Interviewer: The target is a STAS domain-containing protein from Mycobacteriaceae: MSLATGFPTDEPALPRERVRFATTTSARASVMIVTADGELDAANALSLGKHVEGELESASRLVVDLRGLEFFGVQGFSILHRINVMCSRYSVNWVVLAGTEVDRVLRVCDPDGGLPVANSMEAAVATVTRPPRSHLRLVTSR

The starting design is an 83-residue minibinder: HSKGKRRVRMLILERGDYLVAEGVVRDGDEMKLYDISAKSLEELKKIVVEKVSRENGLSEEDVKKFLEKVEKNPYYYSALLPA

Here is the predicted structure of the unmutated complex.
Amino acid sequence: MSLATGFPTDEPALPRERVRFATTTSARASVMIVTADGELDAANALSLGKHVEGELESASRLVVDLRGLEFFGVQGFSILHRINVMCSRYSVNWVVLAGTEVDRVLRVCDPDGGLPVANSMEAAVATVTRPPRSHLRLVTSR
Amino acid sequence: HSKGKRRVRMLILERGDYLVAEGVVRDGDEMKLYDISAKSLEELKKIVVEKVSRENGLSEEDVKKFLEKVEKNPYYYSALLPA
Repeated sequence: MSLATGFPTDEPALPRERVRFATTTSARASVMIVTADGELDAANALSLGKHVEGELESASRLVVDLRGLEFFGVQGFSILHRINVMCSRYSVNWVVLAGTEVDRVLRVCDPDGGLPVANSMEAAVATVTRPPRSHLRLVTSR
Repeated sequence: HSKGKRRVRMLILERGDYLVAEGVVRDGDEMKLYDISAKSLEELKKIVVEKVSRENGLSEEDVKKFLEKVEKNPYYYSALLPA
């Protein structure tokens, strides 16, 4: 049996197929939802960033739904940080909808809660459609 | 002689038929991320010791002792290591 037959060839094209992305748009709230499923690691983490970057010109509100990931490595944090910078630059209200794998990584990489995180789609949509809260400043600034 | 402490956090986990070291090293505001894979624990530890010690100014002996704790821990193990 040759490597070209009898089993899948992992030569060159297959590492990126471990993760899949989908984009949907909520017409009522004008919220763009990027969903990722599968395994996201150092080999394919840039593809999430590229997928999101391609969508940012047409969005003002973004949810990145990562609850379907079966693996999320610490290198994925660098991509979430890049998304955070891009969303700030493009004035996009965004949130990551984290699952167990992403929560594991955020506990060690983002202990101060610098990234916007939600734990349900309803909370995520509410977060990205809410105007900036002025009363929070009164509590922290005096 | 730039001395200081590095906060090192690491977890070793299985992914399919290989092992992954998921690590974070903090030095003040700087953070280095490690995603190191190997087919065996012995090979994994060798790579981690060489790379993490060299890149962070840590002694290989300290990183080896740290890894002994990591491999016994089912979640991230955290320690301050001198540089």

Where do they meet?

Designer: All structures and outcomes here are computed predictions rather than measurements, and real binding may differ. Three binder strands and a loop cover a hydrophobic patch that includes target Phe71, Val74, Phe77 and Val108. Charged target residues border it, with Glu39 and Asp41 in one stretch and Arg104 on a helix.

Interviewer: What does Y34T do, on the binder's third strand?

Designer: Predicted affinity falls sharply. Binder Tyr34 only grazes target Val74 and Gln75, yet with threonine the binder has no reliable placement. Such light contacts don't explain the loss; the ring may support the binder's own structure.

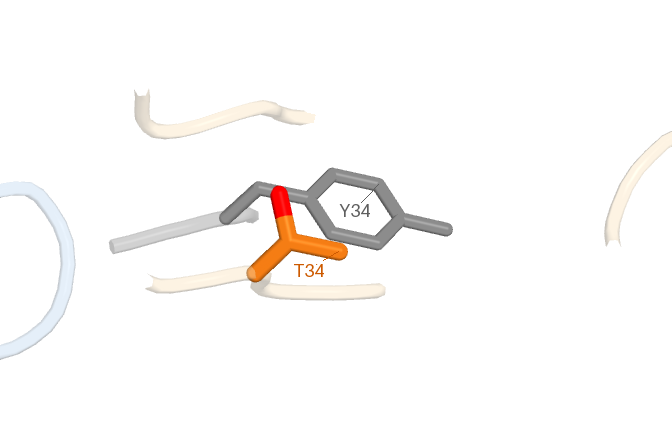
Y34T, with the old side chain gray and the new one orange; target residues, blue in other close-ups, are too distant to be drawn. These views use one predicted model apiece and draw its polar contacts as dashes; the description keeps to bonds found in a majority of the models.

Interviewer: And R15V, on the first strand?

Designer: It is expected to hurt badly. Binder Arg15 forms salt bridges with target Glu39 and Asp41 and rests against Phe71, despite the nearby positive charge of target Arg18. Valine has neither the charge nor the reach, which probably explains why the complex becomes uncertain.

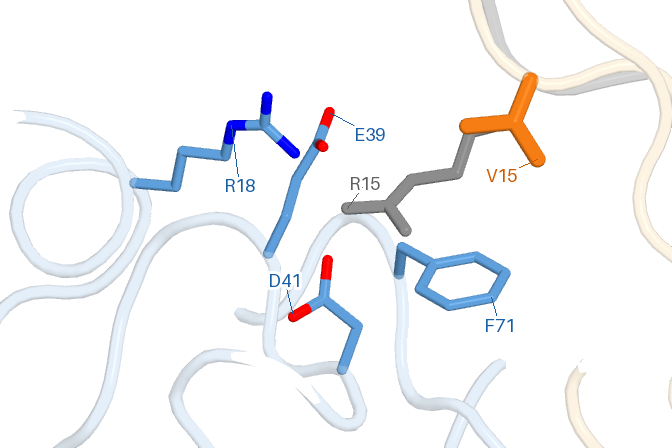
R15V laid onto the earlier pose, with target Arg18, Glu39, Asp41 and Phe71.

Interviewer: What about E22D+Y34F?

Designer: Predicted affinity is lower, with no dependable binding arrangement. Binder Glu22, on the second strand, lies against target Gly73 and Val74 and hydrogen-bonds to the Val74 backbone. Aspartate shortens that side chain, while phenylalanine removes the hydroxyl of binder Tyr34. This design alone cannot separate their effects.

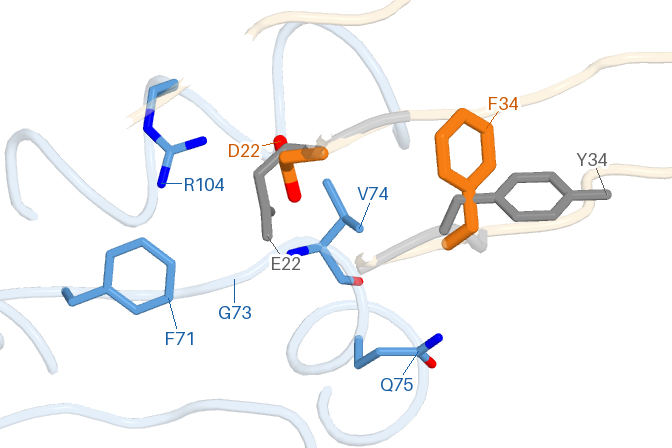
E22D+Y34F laid onto the earlier pose, with target Gly73, Val74 and Gln75.

Interviewer: How does Y18P fare, on the second strand?

Designer: Predicted affinity is far lower. Binder Tyr18 has no lasting target contact, so the cause may be indirect. Proline restricts the backbone and lacks an amide hydrogen, which could distort the strand and leave the docking unresolved.

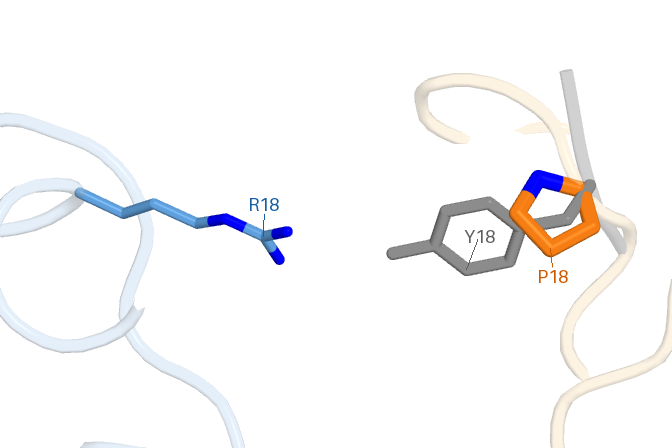
Y18P laid onto the earlier pose, with target Arg18.

Interviewer: What happens with L33H, on the third strand?

Designer: Predicted affinity falls steeply. Binder Leu33 nestles against target Val74 and Gln75, and its backbone hydrogen-bonds to Gln75. Histidine yields no trustworthy complex, perhaps because a polar ring suits the hydrophobic surface of Val74 poorly.

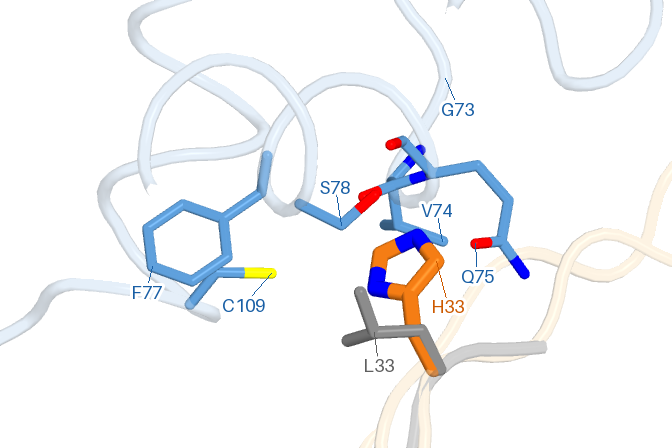
L33H laid onto the earlier pose, with target Val74, Gln75 and Phe77.

Interviewer: And Y76E, in the binder's loop?

Designer: This is expected to hurt greatly. Binder Tyr76 hydrogen-bonds to target Arg104 and covers both it and Val108. Glutamate could in principle pair with arginine, but the binder's position becomes uncertain, suggesting that charge cannot substitute for the ring's packing.

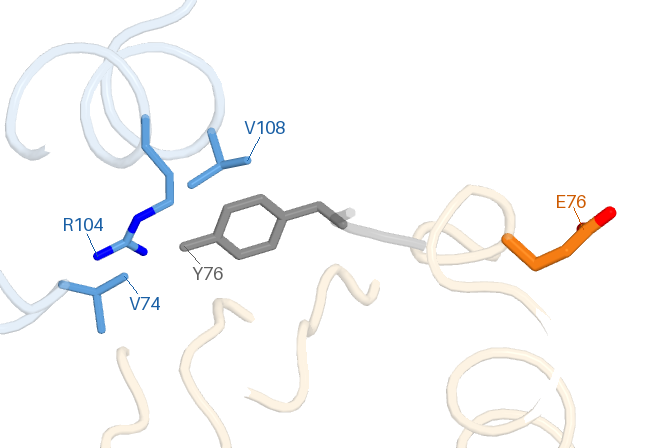
Y76E laid onto the earlier pose, with target Val74, Arg104 and Val108.

Interviewer: What does E22D do alone?

Designer: Predicted affinity is much lower, and the docking is unreliable. Aspartate keeps the charge but may fall short of the target Val74 backbone. The loss is milder alongside Y34F, for reasons the contacts don't reveal.

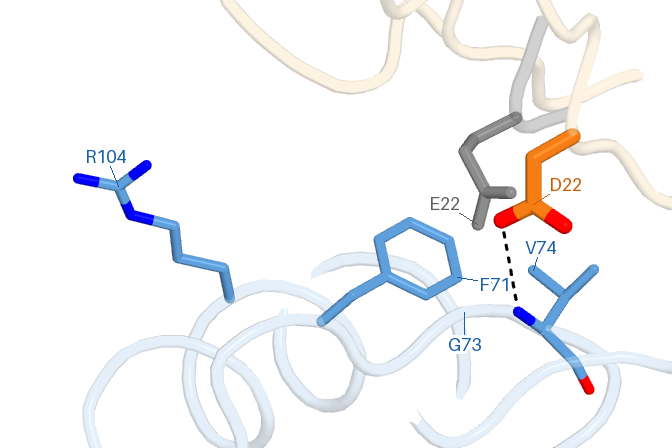
E22D, with target Phe71, Gly73, Val74 and Arg104.

Interviewer: How about L33F?

Designer: It brings a large fall in predicted affinity. Leucine's contacts with target Val74 and Gln75 give way to an unresolved interface. Phenylalanine is hydrophobic, so polarity cannot explain both this and histidine; the shape of a rigid ring may be the shared problem.

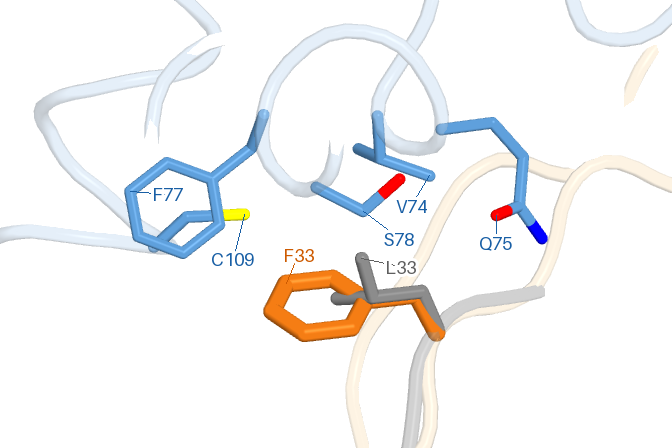
L33F laid onto the earlier pose, with target Val74, Gln75 and Phe77.

Interviewer: And R15A?

Designer: Predicted affinity is far lower, with no clear placement. Like valine, alanine cannot form salt bridges with target Glu39 and Asp41. That points to the loss of arginine itself, more than to valine's branching.

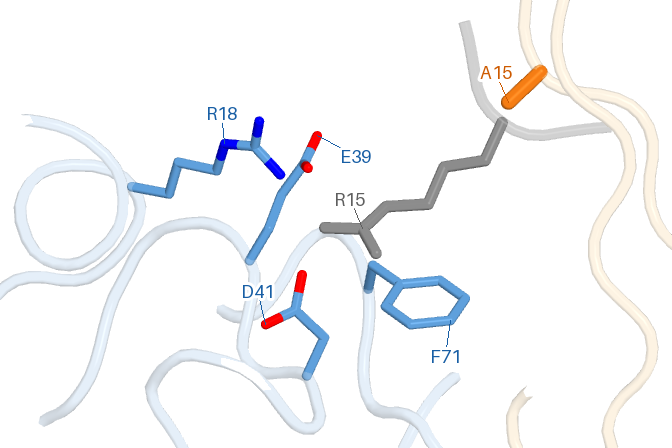
R15A laid onto the earlier pose, with target Glu39, Asp41 and Phe71.

Interviewer: What comes of E22R+D35F?

Designer: The pair is expected to hurt severely. Arginine reverses the charge at binder position 22, beside the target Val74 backbone. Phenylalanine replaces binder Asp35, a third-strand residue that brushes target Asp41, Ala42 and Gln75. No convincing complex emerges, and either replacement could be responsible.

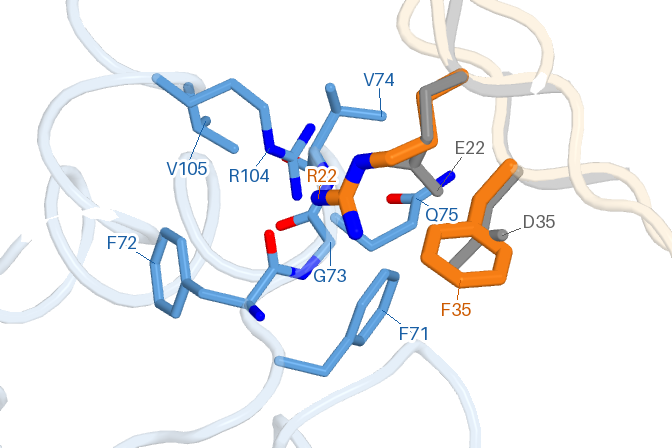
E22R+D35F laid onto the earlier pose, with target Phe71, Val74, Gln75 and Arg104.

Interviewer: What about Y18R?

Designer: Predicted affinity falls, though less than with proline, and the docking is again uncertain. Arginine keeps a normal backbone, so binder Tyr18's side chain probably matters too, perhaps within the fold. Target contacts don't explain it.

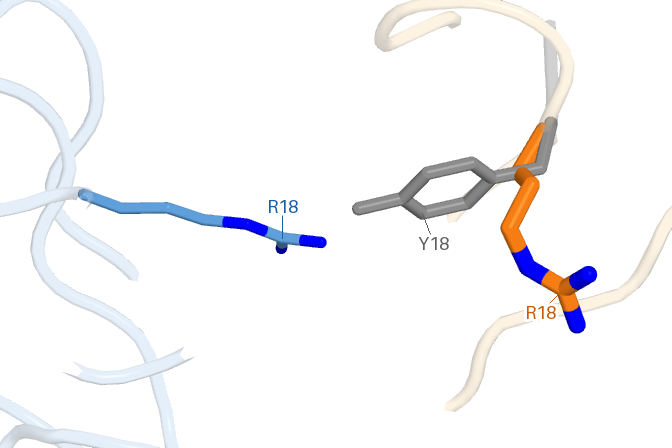
Y18R laid onto the earlier pose, with target Arg18.

Interviewer: How does Y34A compare with the best design so far?

Designer: Its predicted affinity is much lower. Alanine, like threonine, removes a ring that only skims target Val74 and Gln75, yet leaves the binder without a settled position. That again fits a structural role.

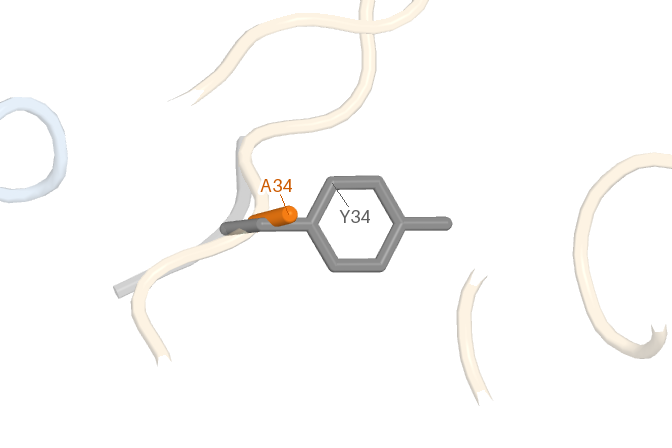
Y34A laid onto the earlier pose, with no target residue near enough to draw.

Interviewer: And Y76Q?

Designer: It is expected to hurt, though less than glutamate. Glutamine can form hydrogen bonds, but no reliable interface appears. It probably lacks the broad face that tyrosine offers target Arg104 and Val108 in this design.

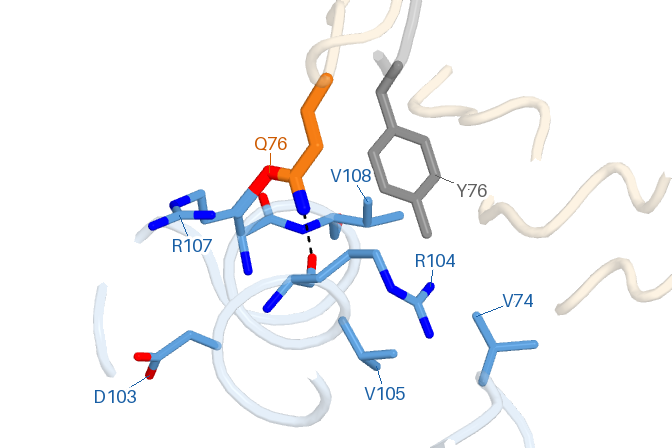
Y76Q, with target Arg104, Arg107 and Val108.

Interviewer: What does E22H do?

Designer: Predicted affinity falls a long way, and the binder's placement is doubtful. Histidine may be unable to put a hydrogen-bond acceptor where glutamate meets the target Val74 backbone. Together with aspartate, it suggests that reach and geometry matter here.

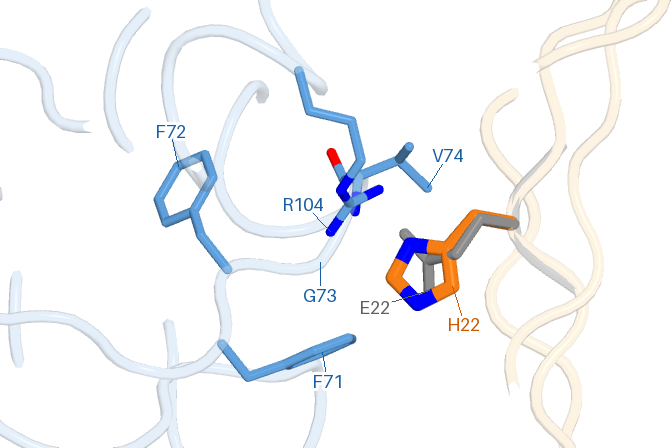
E22H laid onto the earlier pose, with target Phe72, Gly73 and Val74.

Interviewer: How about D35E?

Designer: Predicted affinity rises. Where binder Asp35 only brushes the surface, Glu35 settles against target Asp41, Ala42 and Gln75 and hydrogen-bonds to the backbones of Ala42, Val74 and Gln75. The extra methylene seems to bring the carboxylate within reach, outweighing repulsion from target Asp41. D35E is carried forward in the best design so far.

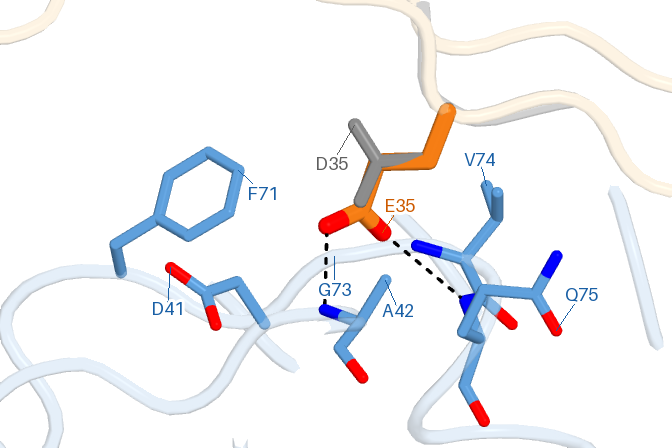
D35E, with target Asp41, Ala42, Val74 and Gln75.

Interviewer: What does L13Y+E22Q do on that background?

Designer: It is expected to help. On the first strand, binder Leu13 touches target Phe71 in the D35E design, whereas Tyr13 leans on target Arg104. Binder Gln22 stays against target Val74, but hydrogen-bonds to the backbone of Phe72 instead of Val74. Glutamine keeps glutamate's length and adds a donor, while tyrosine offers arginine a flat surface; either could contribute.

The whole binder also shifts. Its Arg9 gains contact with target Pro111, and its Leu11 with target Arg104 and Val108. Binder Arg15 escapes the like charge of target Arg18 but loses its salt bridge to Asp41, and binder Arg26 loses a hydrogen bond to the target Cys109 backbone. Both replacements are kept, and neither can take the credit alone.

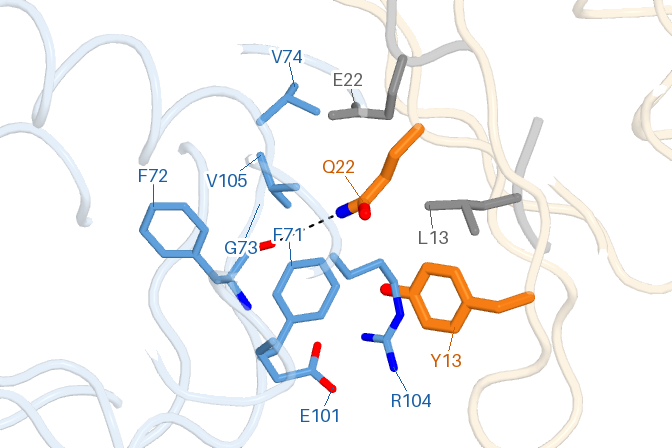
L13Y+E22Q, with target Phe71, Phe72, Val74 and Arg104.

Interviewer: And D17L, in a binder loop?

Designer: Predicted affinity is higher. Neither aspartate nor leucine here contacts the target consistently, so there is no direct explanation. Elsewhere, binder Tyr13 gains a hydrogen bond to target Arg104, and binder Tyr75 meets target Arg107, hydrogen-bonding to it through its own backbone. Binder Met31 loses contact with target Phe77, and binder Tyr76 with target Val108. The replacement may adjust how the binder sits, and it joins the best design so far.

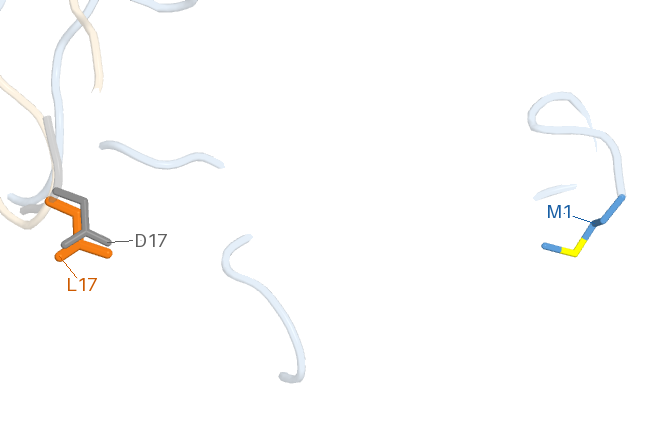
D17L, with target Met1.

Interviewer: What happens with Y13W+L33Y?

Designer: Predicted affinity falls sharply. Binder Trp13 touches target Phe71 and Arg104 but lacks tyrosine's hydrogen bond to Arg104. Binder Tyr33 keeps leucine's contacts with target Val74 and Phe77 and adds Cys109, so touching more of the target is no guarantee of improvement. The earlier rings at position 33 cast suspicion on L33Y, but the two effects aren't separated. Neither replacement is kept.

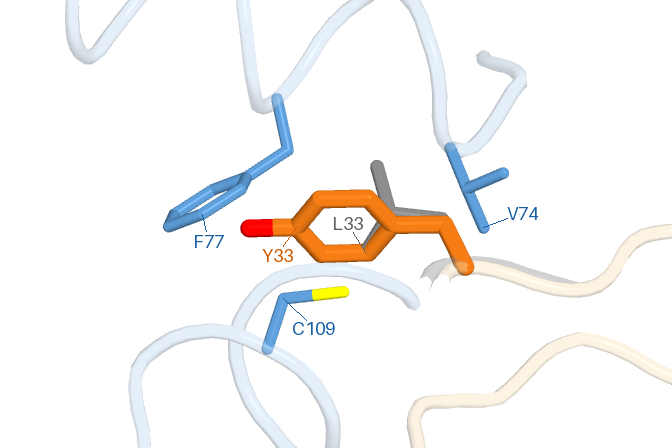
L33Y, with the old binder laid onto the new pose beside target Val74, Phe77 and Cys109.

Interviewer: How does Y76H fare?

Designer: Predicted affinity is about unchanged. Binder Tyr76 now rests on target Arg107, while histidine only grazes Arg107 and Val108. A ring may be enough, or the position may matter less in the shifted interface. Tyrosine stays.

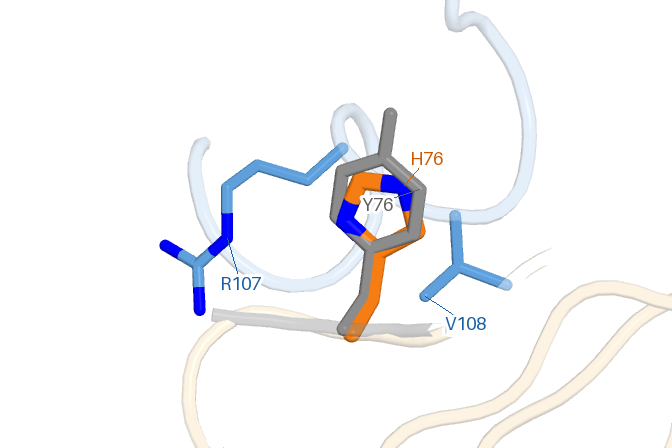
Y76H, with target Arg107 and Val108.

Interviewer: Which design is best overall?

Designer: The one carrying L13Y+D17L+E22Q+D35E. Its interface is confidently modelled, and its predicted affinity is far higher than the starting design's. Its sequence is: HSKGKRRVRMLIYERGLYLVAQGVVRDGDEMKLYEISAKSLEELKKIVVEKVSRENGLSEEDVKKFLEKVEKNPYYYSALLPA

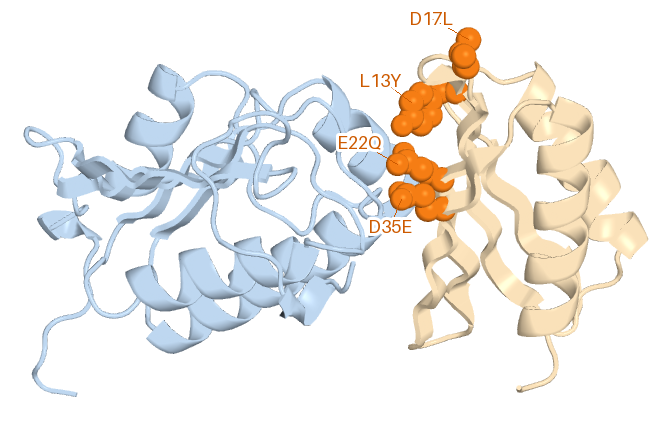
The whole final complex, with the target pale blue, the binder pale orange and the side chains that differ from the start as orange spheres.

Interviewer: So what does this target want from a binder?

Designer: The predictions favor polar side chains long enough to reach the target's backbone around Phe72 and Val74. In the final complex, binder Gln22 hydrogen-bonds to the target Phe72 backbone and to Arg104. Binder Glu35 bonds to the target Val74 backbone while lying against Phe71 and Gly73.

Around these, they favor leucine at binder position 33 against target Val74 and Phe77, and arginine at position 15 to pair with target Glu39 and cover Phe71. Binder Arg9, Leu11, Tyr13, Tyr75 and Tyr76 add packing and hydrogen bonds along target Arg104, Arg107, Val108 and Pro111. Leucine is preferred to aspartate at binder position 17, apparently indirectly.

On the binder, the predictions argue against aspartate or histidine at 22, rings at 33 and small uncharged residues at 15. They also discourage removing the rings of Tyr18 and Tyr34, even though these have little contact with the target.